Side-chain changes in a nanobody designed against FliT

The target was the flagellar protein FliT from Oceanobacillus, or possibly one domain of it. The site was a largely helical surface on which hydrophobic side chains lay among polar and charged ones.

Target sequence: MNRIIPIYQLTESMQQLLSQDIDSHNREEVINTFQKMMEERGELLDAIAPPYTKDEDKLGKAIVHMNQDIEQKIKFIFFALKNEMKQVQQQKKSTSSYSNPYKNMQSMDGMFLDQKK

Starting nanobody (VHH) sequence: QVQLVESGGGLVQPGGSLRLSCAASGFNFLLYNMNWVRQPPGKGLEWVSGISTSGGTTTYADSVEGRFTIIRDNDKKMVYLQMTSLKTEDTAVYYCAKDKVYSLFPSPDPNALDSEGQGTQVTVSS

The two are predicted to dock like this:
């Protein structure tokens, strides 16, 4: 009936995922789960074509509002990750034997690219 | 069918200003990031600016940062590029583009974008 409902529900789940306490122990799992949800949301969106009903447009606007919250939460996660990586680099200079635990996350999708201003 | 119709280009002197417009239809405009790309004479496409679905995140190529402002109007399904302090190297055909694949933040890679419109010519010349 409303083709946007599955996308809205997935977007709510994305908000819930990002609302938990996130630290170095769960951050990679949270990011990986979020990326899978983004892919699923993209597939749902690709299956829908115009015209859209008024109810579908209204729900789309609600999703845009939730996206703004998601964007801020993801930016905060990236800020925390960058600070942790900066501290790890400083500790690496002090201890001389340390590997970067977040290097694979820098090669993930466009999330790190979107921090550019 | 995705439709992106650009307008607002023209001939302008260095230091001048222009505002480009893009009317979007035929896709879920609210749910895609939007971008401007340009093609200078005899060169390939280069990414200029991007804006997230909410407008909460804007990004710019280094060459235009501080001079160009990207804006979207989700009610009217419009994207704008406010250009100021124009330089001769800004001469190009400008295209509005949506991301090919849904992403939370705009992609600065022209190959990751769909530019379906005719574009609008901007010429900066003395």

Numbering is sequential along each chain and follows no antibody scheme. Initially, nanobody residues 28–32 in CDR1 faced the region around FliT Leu45 and Ile63, residues 52–57 in CDR2 hydrogen-bonded to FliT Asn67, Glu71 and Lys75, and residues 102–105 in CDR3 spanned the helices bearing FliT Met38 and Ile74. Each candidate was compared with the best design so far, termed the parent. All structures and changes in binding were computed, and none was measured.

When P106E was introduced, the predicted verdict for binding was severe impairment. Pro106 of the nanobody had no steady contact with FliT, yet with glutamate the complex could not be modelled reliably. The contacts did not explain this, although proline may have restrained the shape of CDR3.

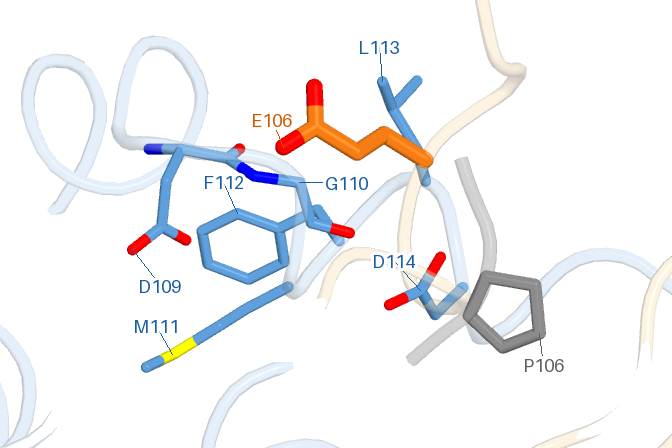
P106E is laid onto the parent's pose near FliT Asp109 to Asp114, with the old side chain gray, the new one orange and target residues blue. Only one of the repeated predictions is pictured each time, with dashes for its possible hydrogen bonds; the text follows the consensus of the predictions, so the two can differ.

With S103G, binding was predicted to be comparable, and the parent was retained. Serine and glycine both only grazed FliT Met38, suggesting that this CDR3 side chain contributed little.

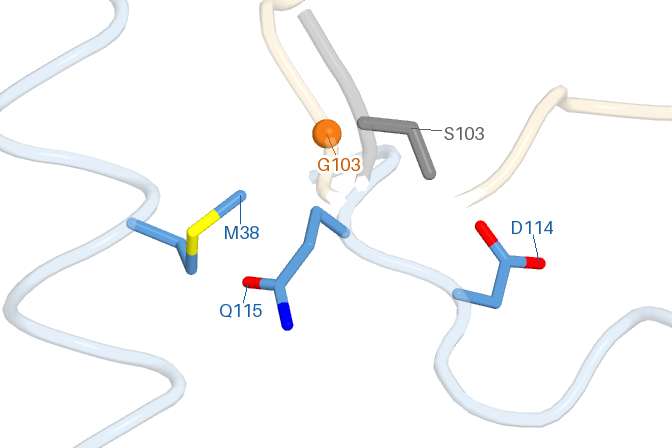
S103G is shown with FliT Met38, Asp114 and Gln115.

In simulations of the complex, the Y102H candidate was predicted to bind more favorably and became the parent. Tyrosine had rested against FliT Met38, Arg41 and Leu45, hydrogen-bonding to Arg41. The smaller histidine lay against Gly42 and Leu45 and bonded to Asp46 instead. Its ring plausibly suited the space over the glycine while offering a donor to the nearby carboxylate.

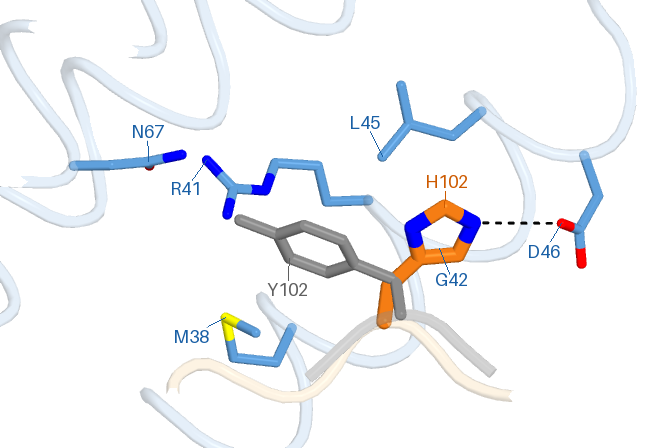
Y102H is shown with FliT Met38, Arg41, Gly42, Leu45 and Asp46.

Given L31W/L104Y, the candidate was expected to surpass the parent in binding, and both changes were carried forward. Trp31 kept leucine's contacts with FliT Leu45 and Ile63 and added Ile4, Ile48 and Gly60. Tyr104 retained FliT Phe34, Ile70, Glu71 and Ile74, reached Met14, Met38 and Arg41, and hydrogen-bonded to Asn67. The pose shifted, and this comparison alone could credit neither change.

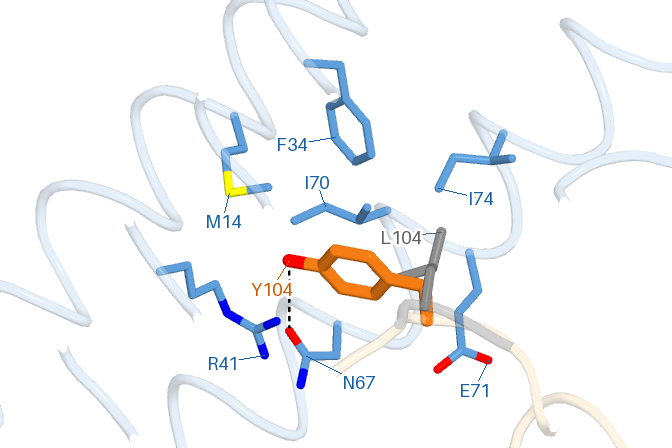
L104Y is shown with FliT Met14, Phe34, Arg41, Asn67 and Ile70.

Introducing N28F brought a prediction of greatly impaired binding. Asn28 had both touched and hydrogen-bonded to FliT Tyr52, whereas phenylalanine could only lean on it. The nanobody moved, and its Trp31 lost FliT Ile48, so the hydrogen bond may have helped position CDR1.

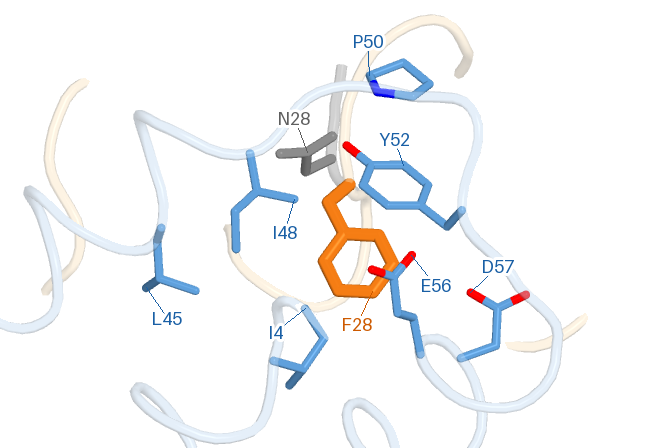
N28F is shown with FliT Leu45, Ile48 and Tyr52.

With the reversion W31L, binding was predicted to be much poorer. Leucine still met FliT Leu45 and Ile63 but no longer reached Ile4, Ile48 or Gly60. This isolated the value of Trp31, whose broad indole probably covered the hydrophobic patch more fully.

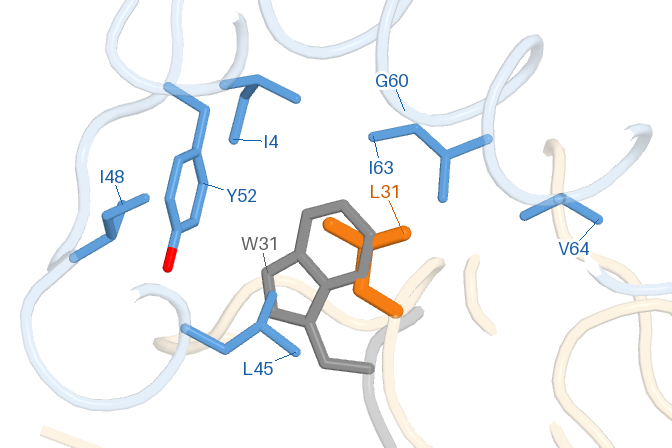
W31L is shown with FliT Ile4, Leu45, Ile48, Gly60 and Ile63.

In simulations, H102G/S103T was predicted to bind far less favorably than the parent and yielded no dependable pose. Glycine removed the ring that had met FliT Gly42, Leu45 and Asp46, while threonine replaced a serine that only brushed the target. Losing histidine seemed the likelier cause, but the changes were not separated.

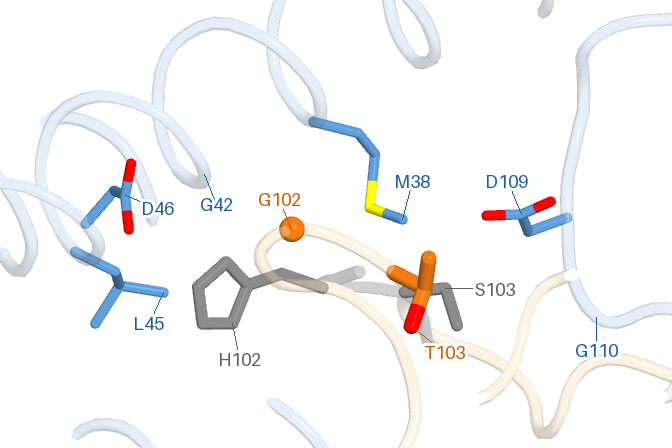
H102G/S103T is shown with FliT Met38, Gly42, Leu45 and Asp46.

Given F105A, the candidate was expected to fall far short of the parent. Phe105 had lain against FliT Glu71, Ile74 and Lys75, whereas alanine made no lasting contact. The pose shifted, and nanobody Tyr104 lost FliT Met14 and Arg41. The phenyl ring presumably braced CDR3 against Ile74 and the aliphatic stems of its charged neighbors.

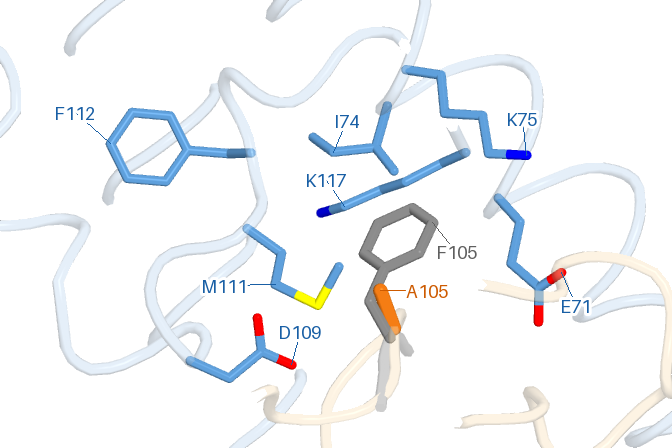
F105A is shown with FliT Glu71, Ile74 and Lys75.

For L30V/S107A, the computed verdict was a large impairment, with no trustworthy placement of the nanobody. Leu30 had contacted FliT Val64, while nanobody Ser107 had no consistent partner on the target. A shorter side chain at 30 or an altered CDR3 could each have been responsible.

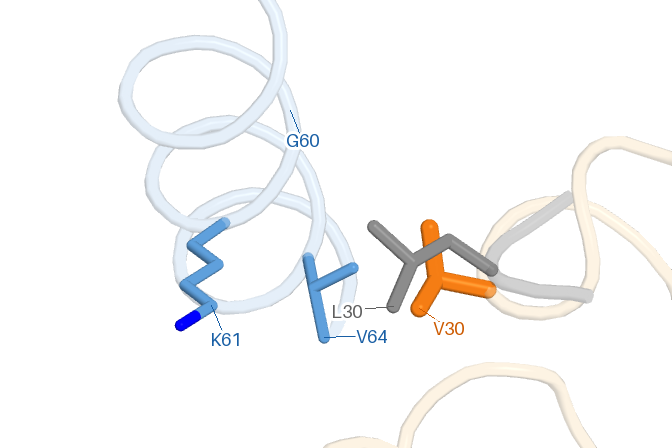
L30V is shown with FliT Gly60, Lys61 and Val64.

With T57S, binding was expected to be poorer. Serine preserved the hydrogen bonds to FliT Glu71 and Lys75 but lost the packing against Lys75, suggesting that threonine's methyl group mattered alongside its hydroxyl.

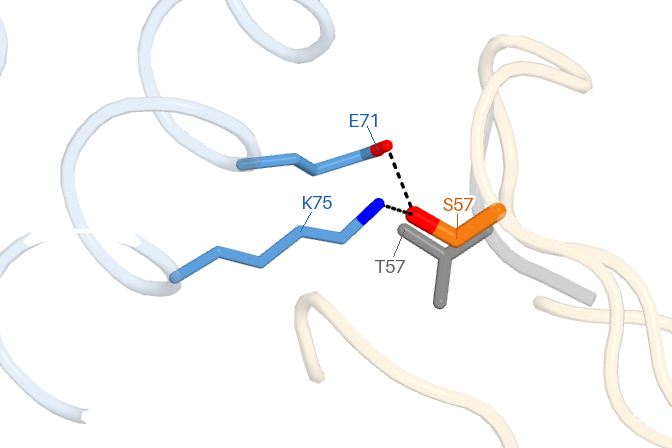
T57S is shown with FliT Glu71 and Lys75.

In the simulated complex, F105V was computed to bind far less favorably than the parent. Valine gave up the contacts with FliT Glu71, Ile74 and Lys75 and merely brushed Met111. As with alanine, a nonpolar side chain apparently did not suffice without the ring's reach.

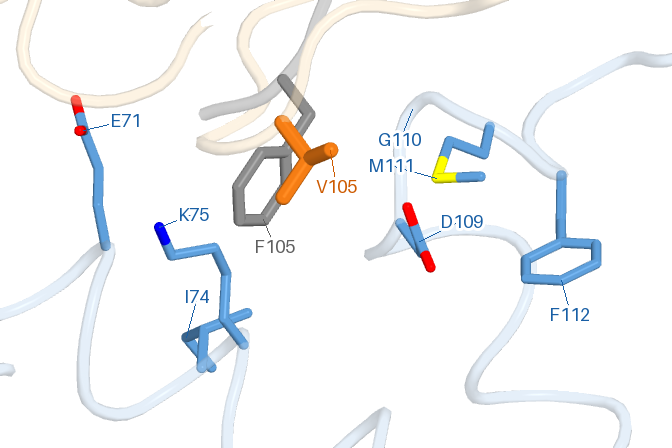
F105V is shown with FliT Glu71, Ile74, Lys75 and Met111.

Given G56N/H102I, binding was expected to fall far below the parent's, and no reliable pose emerged. Asparagine added bulk where Gly56 had skimmed FliT Gln68, Glu71, Gln72 and Lys75, while isoleucine could not reproduce histidine's hydrogen bond to FliT Asp46. Either change might have caused the loss.

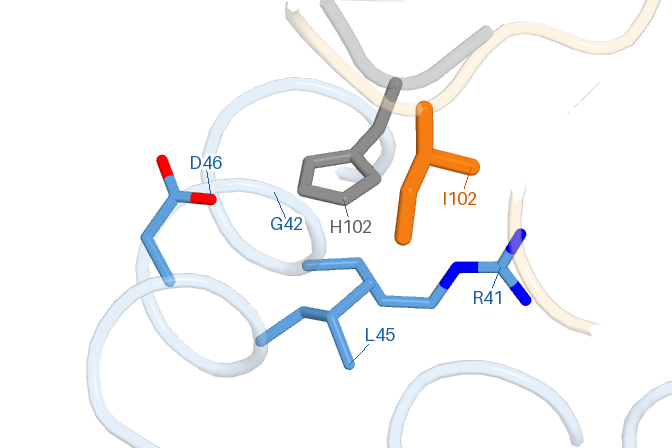
H102I is shown with FliT Arg41, Gly42, Leu45 and Asp46.

When P106A was introduced, the prediction was severe impairment. Although proline had no persistent target contact, alanine, like glutamate, left the pose uncertain. This pointed to a loss of backbone restraint more than to an unwelcome charge.

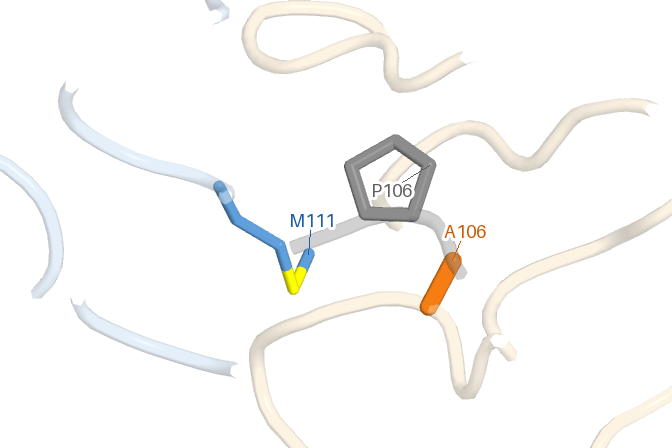
P106A is shown with FliT Met111.

With G56Y/F105W, binding was predicted to be much poorer. Tyr56 pressed against FliT Gln68, Glu71, Gln72 and Lys75, which glycine had only grazed. Trp105 kept FliT Ile74 and gained Phe78 but left Glu71 and Lys75. Elsewhere, nanobody Trp31 and Tyr104 lost FliT Ile48 and Arg41, respectively. Bulk at either changed position may have disturbed the fit.

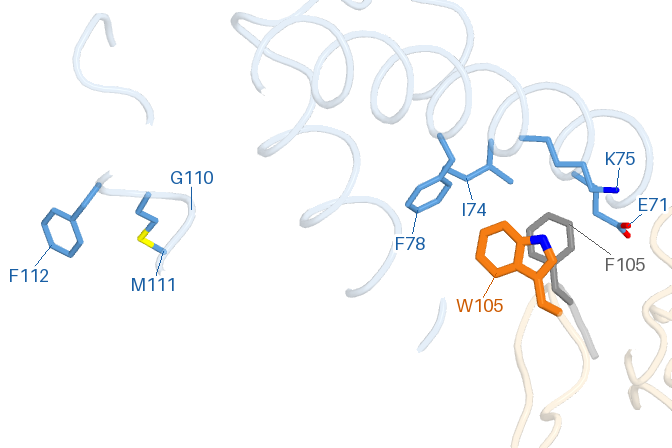
F105W is shown with FliT Glu71, Ile74, Lys75 and Phe78.

In simulations, the candidate with the reversion Y104L was predicted to bind more favorably and became the parent. Leucine retained FliT Phe34, Ile70, Glu71 and Ile74 while giving up Met14, Met38, Arg41 and the hydrogen bond to Asn67. Nanobody Thr57 gained a backbone hydrogen bond to FliT Glu71, although Trp31 lost FliT Ile48. Leucine perhaps fitted this mostly nonpolar pocket without the cost of burying a hydroxyl. The result also implied that Trp31 had driven the earlier gain from L31W/L104Y.

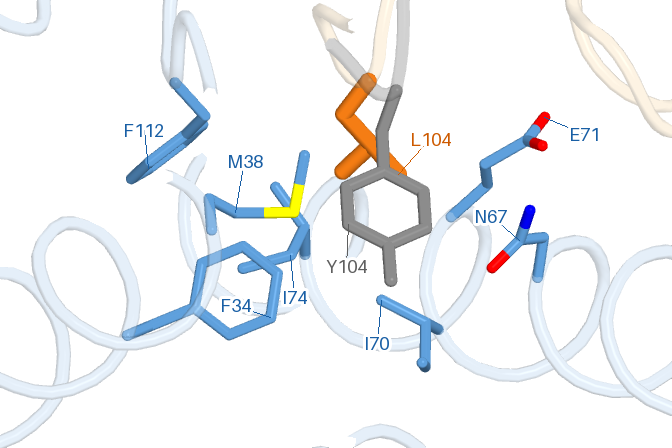
Y104L is shown with FliT Phe34, Asn67, Ile70, Glu71 and Ile74.

Given S103D, the candidate was expected to roughly equal the parent, which was kept. Ser103 had by then rested against FliT Leu113, whereas aspartate only brushed FliT Met38 and Ser107. Nanobody Thr59 gained a contact with FliT Met111, which may have compensated.

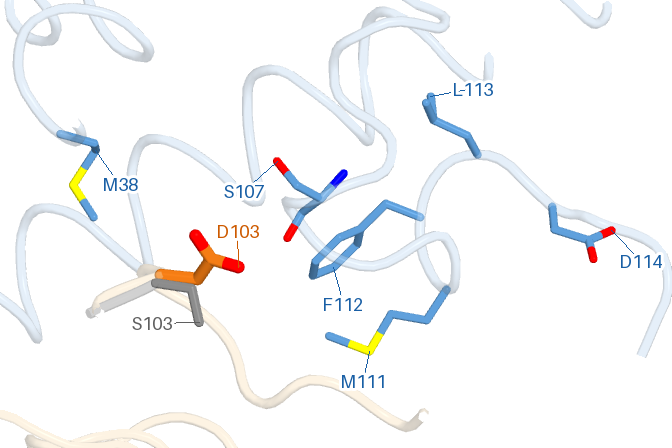
S103D is shown with FliT Met38, Ser107, Met111 and Leu113.

The best design overall differed from the start by L31W/Y102H. It was predicted to bind far better than the starting nanobody, and its interface was modelled with confidence.

Final sequence: QVQLVESGGGLVQPGGSLRLSCAASGFNFLWYNMNWVRQPPGKGLEWVSGISTSGGTTTYADSVEGRFTIIRDNDKKMVYLQMTSLKTEDTAVYYCAKDKVHSLFPSPDPNALDSEGQGTQVTVSS

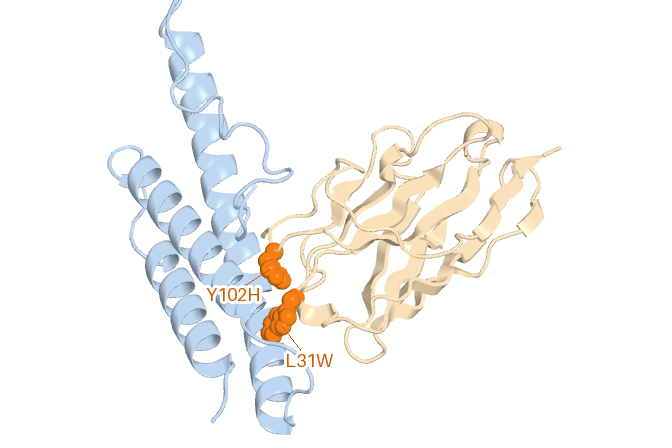
The whole final complex is shown with FliT pale blue, the nanobody pale orange and the L31W/Y102H side chains as orange spheres.

Taken together, the predictions favored hydrophobic side chains sized to their sites: tryptophan at nanobody position 31 over FliT Leu45, Gly60 and Ile63, leucine at 104 against Phe34, Ile70 and Ile74, and phenylalanine at 105 along Glu71, Ile74 and Lys75. Around these, they favored polar nanobody residues that both packed and hydrogen-bonded, namely His102 bonding to FliT Asp46, Asn28 to Tyr52, and Thr57 to Glu71 and Lys75. Pro106 was best retained despite lacking a steady contact, whereas position 103 tolerated glycine or aspartate. The predictions disfavored shrinking 31, 57 or 105, replacing the amide at 28 with phenylalanine, and enlarging 56 and 105 together. As tyrosine at 104 showed, touching more of FliT did not in itself improve predicted binding.